A minibinder for a transketolase C-terminal domain

The surface covered by the binder comprised an exposed strand bearing aromatic side chains, a neighbouring stretch of sheet, and a largely nonpolar helix. It belonged to a transketolase C-terminal domain-containing protein from Pseudomonadota.

Target sequence: MDVLSNRYANWPGEYDYKFELGKAKLLRNGKDVLVIASGFMTMRALEVADQLRADNVDVAVLHVPTIKPLDDATILAQVKRLDRVVVVAENHSVIGGLGEATASLLLRAGVAPTFRQIALPDAFLDAGALPTLHDRYGISTDAMARRIRSWL

Starting sequence of the 90-residue binder: GEVIFRFELDEAFGIDPDDDSYDFSLKIMQYDGPDPETANPIAKLLTIPVTRDGLKFIAIVDASELSSKYLNLLMVVNGELLTIKEVTVN

All structures and outcomes described here were computed, and none was tested by experiment. Each variant was made from and compared with the reference, meaning the best design so far, initially the starting sequence.

With lysine in place of Leu73, in the binder's sixth strand, predicted binding was far worse than that of the reference. The leucine had rested against target Tyr17 and Phe19. The variant could not be placed reliably, but a charged group would presumably be costly to bury where a hydrocarbon had covered these rings. Leucine was retained.

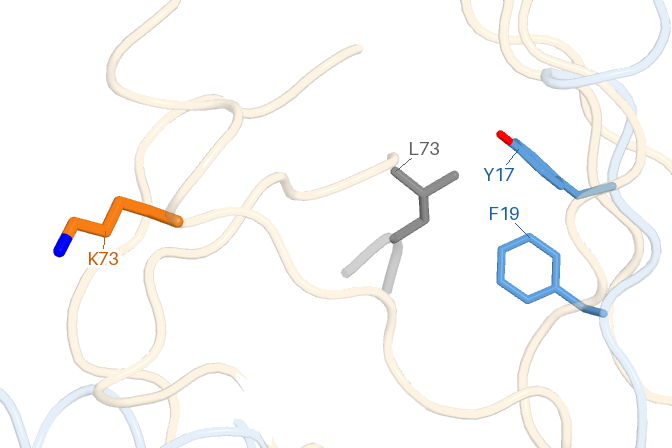
Lysine (orange) in place of binder Leu73 (gray), overlaid on the earlier pose beside target Tyr17 and Phe19 (blue). Dashes in these pictures mark polar contacts in a single prediction; the text follows the consensus of the predictions, so the two can differ.

With tyrosine in place of Leu81, in the seventh strand, modelled binding weakened greatly. The leucine had hydrogen-bonded backbone to backbone with target Gly39 and fitted against Thr42, Met43 and His63. Tyrosine found no lasting contact, the binder shifted, and its Leu74 and Val76 parted from target Met43. The site apparently could not accommodate the larger, rigid ring, and leucine stayed.

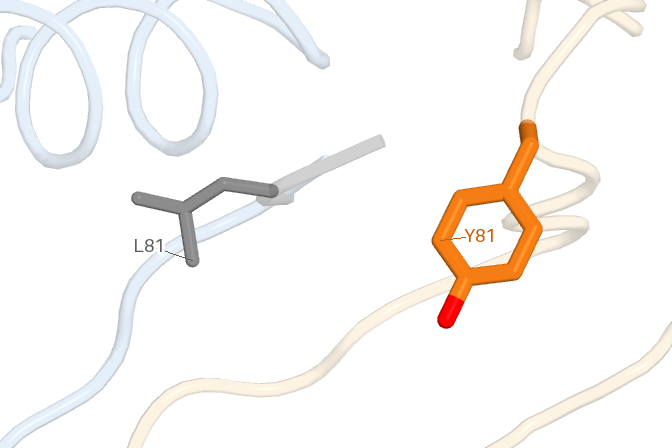
Tyrosine in place of binder Leu81, with the old binder overlaid on the new pose.

The binder was altered by placing leucine at the site of Glu2, in the first strand, and its predicted grip remained much as it was. Glutamate had only grazed target Tyr8. Leucine formed a backbone hydrogen bond with target Gly13, and other binder residues reached target Trp11. Such a bond requires no particular side chain, and the added contacts brought no clear benefit. The replacement was not kept.

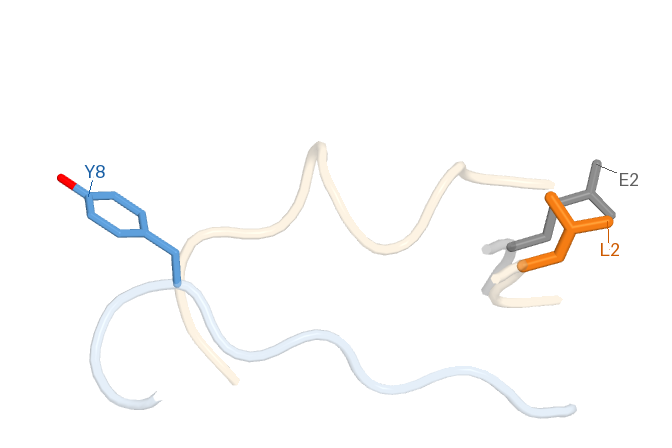
Leucine in place of binder Glu2, near target Tyr8.

Another variant carried tryptophan in place of Ala63, in a binder loop, and the computed outcome was essentially no change. Alanine had scarcely reached target Leu4, and the large indole found no steady partner. Added nonpolar surface generally helps only when it is buried. The reference stood.

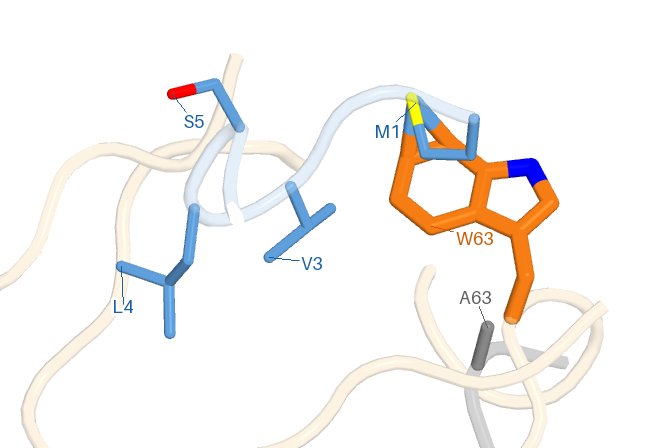
Tryptophan in place of binder Ala63, near target Met1, Val3, Leu4 and Ser5.

Predicted binding with arginine in place of Leu26 and glutamine in place of Leu66 was far poorer than that of the reference. Binder Leu26, in the second strand, had brushed target Phe19, while Leu66, in a loop, had lain against target Leu4. Neither new residue held a contact, and the pose moved. Arginine may have disturbed the binder's own packing, or glutamine may have removed a useful nonpolar contact; the effects could not be separated. Both were discarded.

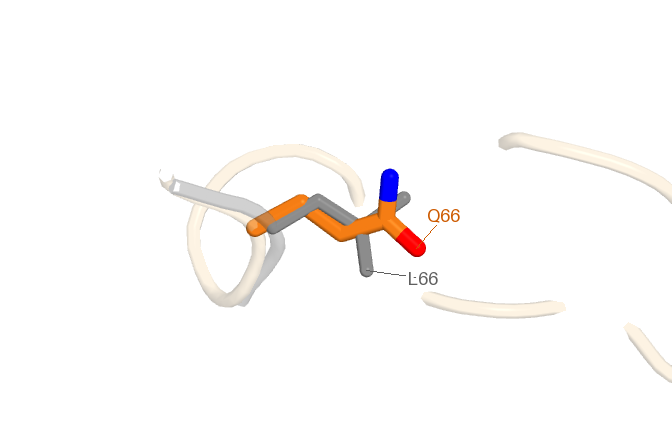
Glutamine in place of binder Leu66, with the old binder overlaid on the new pose.

With alanine in place of Asn72, in the sixth strand, modelled binding held steady. The asparagine had merely skirted target Lys25, Leu26 and Leu27, and alanine made no persistent contact, so the amide seemed to contribute little. The reference was unchanged.

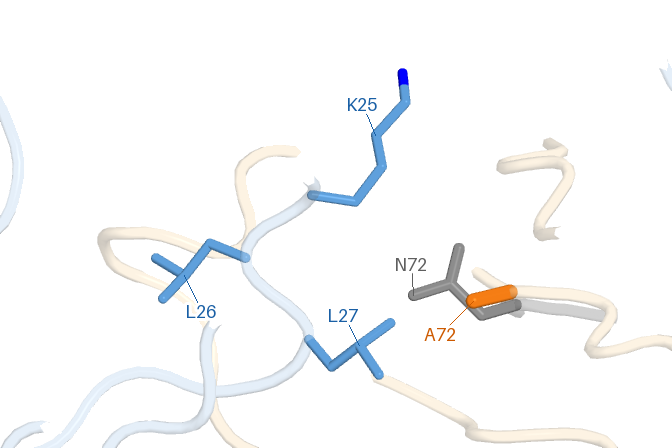
Alanine in place of binder Asn72, near target Lys25, Leu26 and Leu27.

The binder was given isoleucine in place of Tyr31, in the second strand, and its predicted grip loosened. Tyrosine had both leaned on target Leu27 and hydrogen-bonded to its backbone. Isoleucine did neither, probably because it lacked the reach and the hydroxyl, and binder Glu37 also lost its hydrogen bond to target Gln78. Tyrosine was kept.

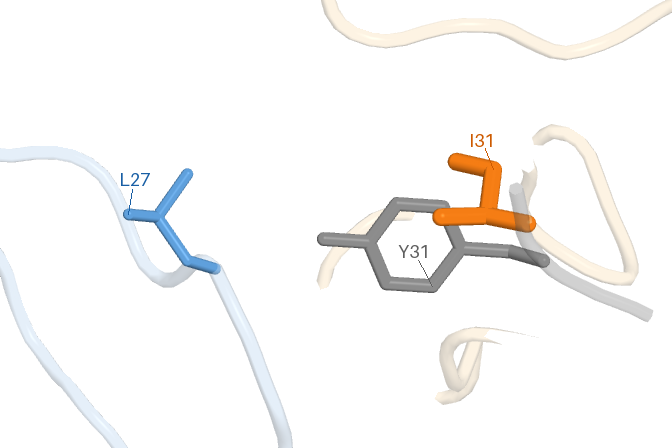
Isoleucine in place of binder Tyr31, beside target Leu27.

Two replacements were made together, valine in place of Pro41 and valine in place of Ile84, and the computed outcome was an improvement. Binder position 41, in a loop, touched target Arg28 before and after. In the seventh strand, Val84 stayed against target Lys25 and Leu27 but gave up the contact isoleucine had made with His63. A freer loop or relief of crowding might have been responsible, although the contacts did not settle the matter. This variant became the reference.

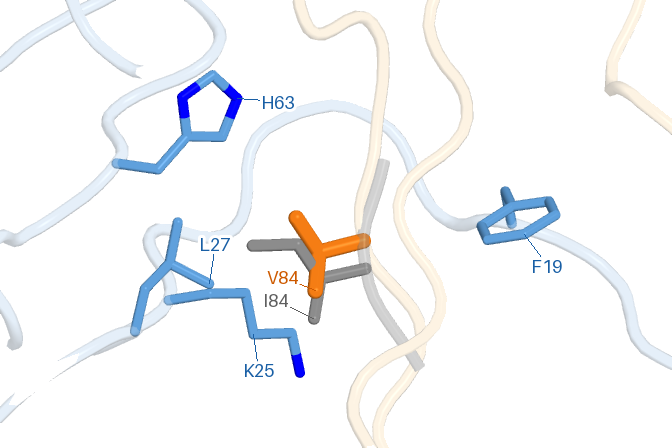
Valine in place of binder Ile84, among target Phe19, Lys25, Leu27 and His63.

With alanine in place of Thr83, also in the seventh strand, predicted binding was better than that of the new reference. Both side chains touched target Phe19, but with alanine present, binder Asp10 formed a backbone hydrogen bond with that residue and binder Leu73 settled against it. The smaller side chain may have allowed a closer approach. Alanine was carried forward.

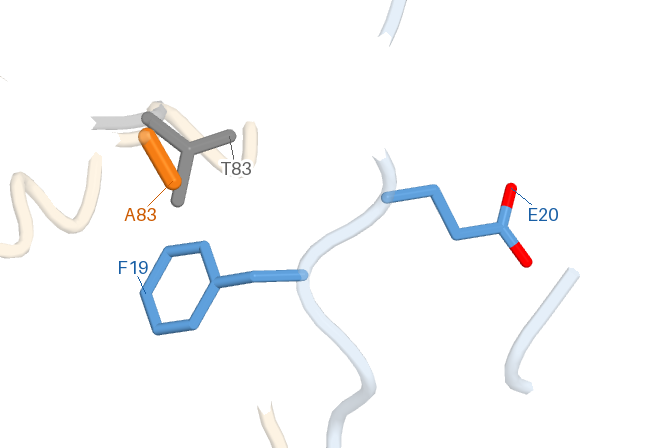
Alanine in place of binder Thr83, beside target Phe19 and Glu20.

With histidine in place of Leu81, modelled binding fell sharply. Histidine still met target Thr42 and Met43, but lost His63 and the backbone bond to Gly39. Binder Asp10 also traded its bond to target Phe19 for a salt bridge with Lys18. As with tyrosine, a flat ring with polar atoms seemed a poor match for a site that suited a branched aliphatic chain. Leucine again remained.

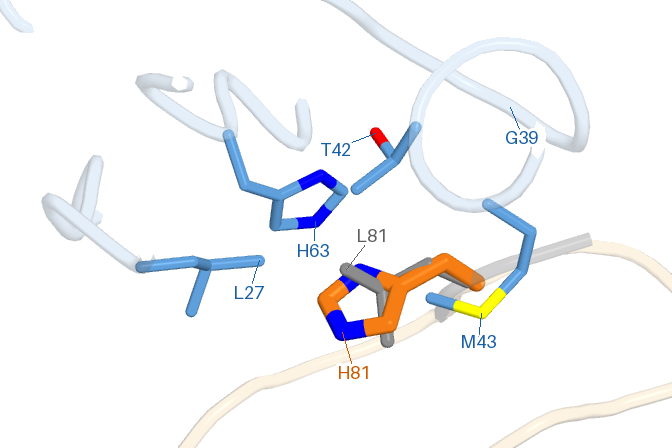
Histidine in place of binder Leu81, among target Leu27, Gly39, Thr42, Met43 and His63.

The first strand received threonine in place of Ile4, which left the binder's expected grip about the same. Both residues lay against target Glu14, and threonine showed backbone hydrogen bonds to Gly13 and Tyr15. Both are beta-branched and well suited to strands, which may explain the tolerance. Isoleucine was retained.

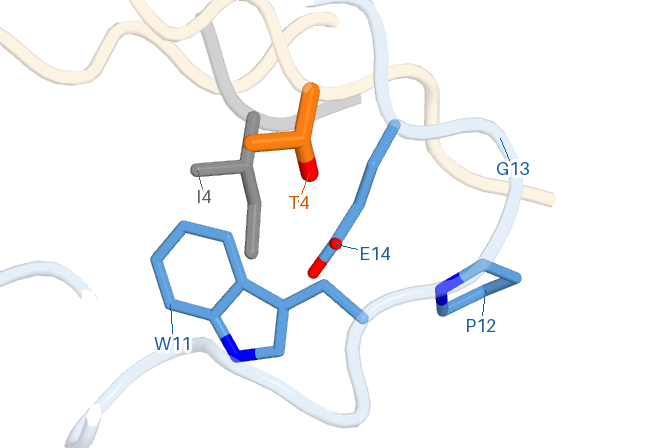
Threonine in place of binder Ile4, near target Trp11, Pro12, Gly13 and Glu14.

In the same strand, leucine was put in place of Phe7, and the result was a gain in predicted binding. Leucine kept the contacts with target Tyr17 and Phe19, while binder Lys69 came to rest on target Trp11. A ring was evidently unnecessary here, and the smaller side chain may have fitted more easily against the target's own rings. The replacement joined the reference.

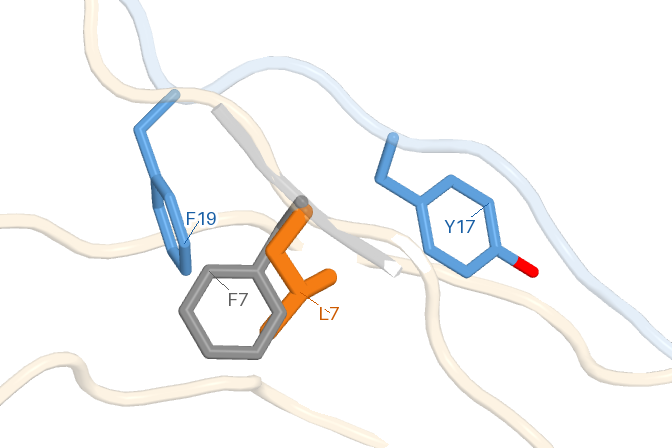
Leucine in place of binder Phe7, beside target Tyr17 and Phe19.

Computed binding with tryptophan in place of Ala83 and methionine in place of Val87, both in the seventh strand, was worse than that of the reference. Tryptophan reached target Tyr17 as well as Phe19, while position 87 moved from target Tyr17 to Trp11. The pose shifted, and the binder's first strand lost its backbone bonds to target Gly13. Bulk at position 83 may have levered that strand away, though methionine could have shared the blame. Neither was kept.

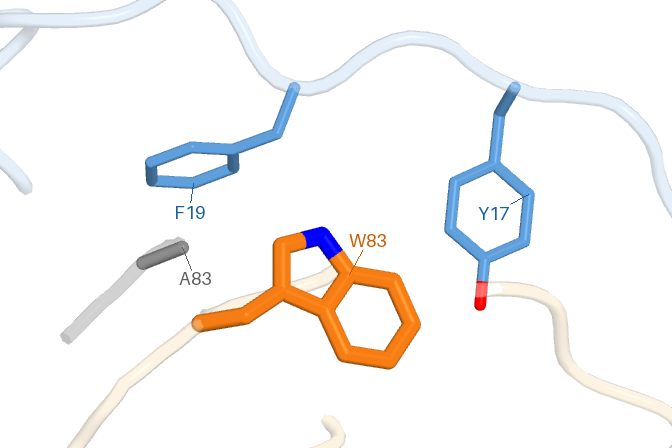
Tryptophan in place of binder Ala83, beside target Tyr17 and Phe19.

With phenylalanine in place of binder Leu26, predicted binding stayed level. Either residue made only glancing contact with target Phe19, so the ring appeared to be tolerated without adding useful packing. The reference stood.

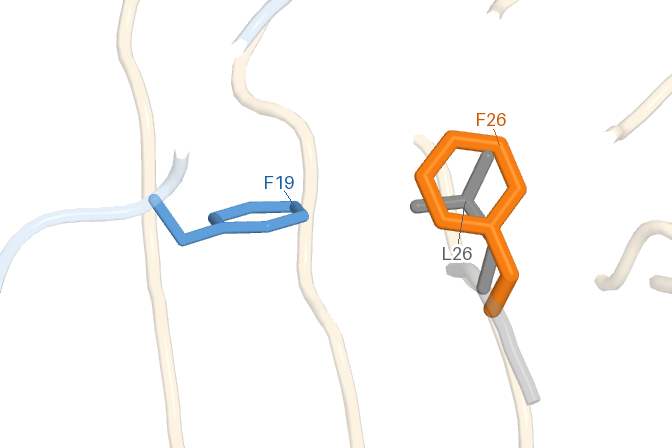
Phenylalanine in place of binder Leu26, near target Phe19.

The binder was modified with glutamine in place of Glu80, in the seventh strand, and its modelled grip was essentially unaltered. Both residues lay against target Gly39 and Phe40, suggesting that this contact did not depend on charge. Glutamate was retained.

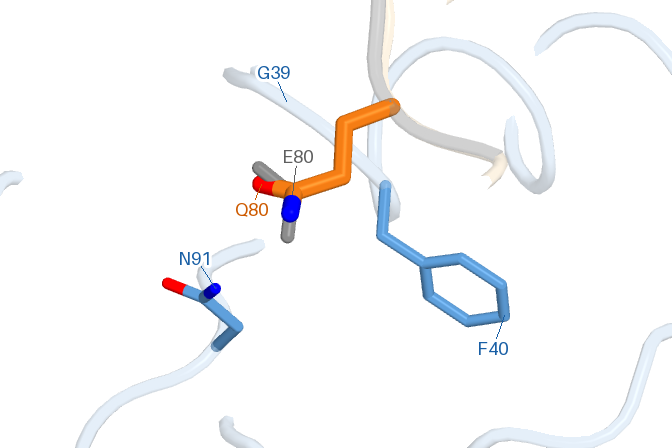
Glutamine in place of binder Glu80, near target Gly39, Phe40 and Asn91.

The best design overall carried Leu7, Val41, Ala83 and Val84. Its interface was modelled with confidence, and it was predicted to bind far better than the starting design.

Final sequence: GEVIFRLELDEAFGIDPDDDSYDFSLKIMQYDGPDPETANVIAKLLTIPVTRDGLKFIAIVDASELSSKYLNLLMVVNGELLAVKEVTVN

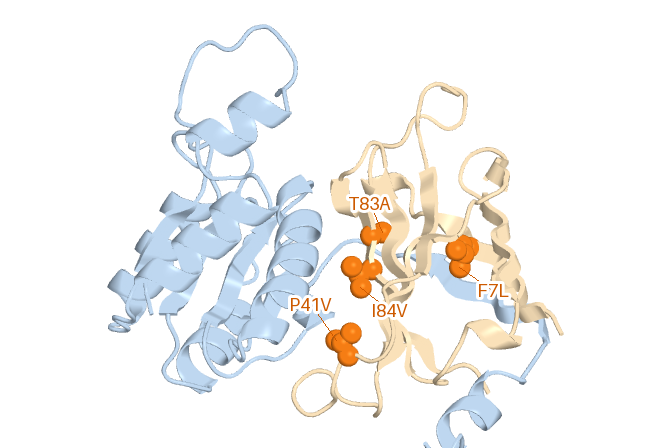
The final complex, with the target pale blue, the binder pale orange, and side chains differing from the start as orange spheres.

The predictions favoured a binder whose first strand and following loop paired with the target backbone from Gly13 to Phe19, and which covered target Tyr17 and Phe19 with modest nonpolar side chains: leucine at binder positions 7 and 73, and alanine at 83. They also favoured leucine at 81, against target Thr42, Met43 and His63, and tyrosine at 31, reaching the backbone of target Leu27. Valines at 41 and 84 were supported only as a pair, while the single replacements at binder positions 2, 4, 26, 63, 72 and 80 mattered little. The predictions argued against lysine at 73, polar rings at 81, a shorter aliphatic residue at 31, polar residues at 26 and 66 together, and added bulk at 83 and 87 together.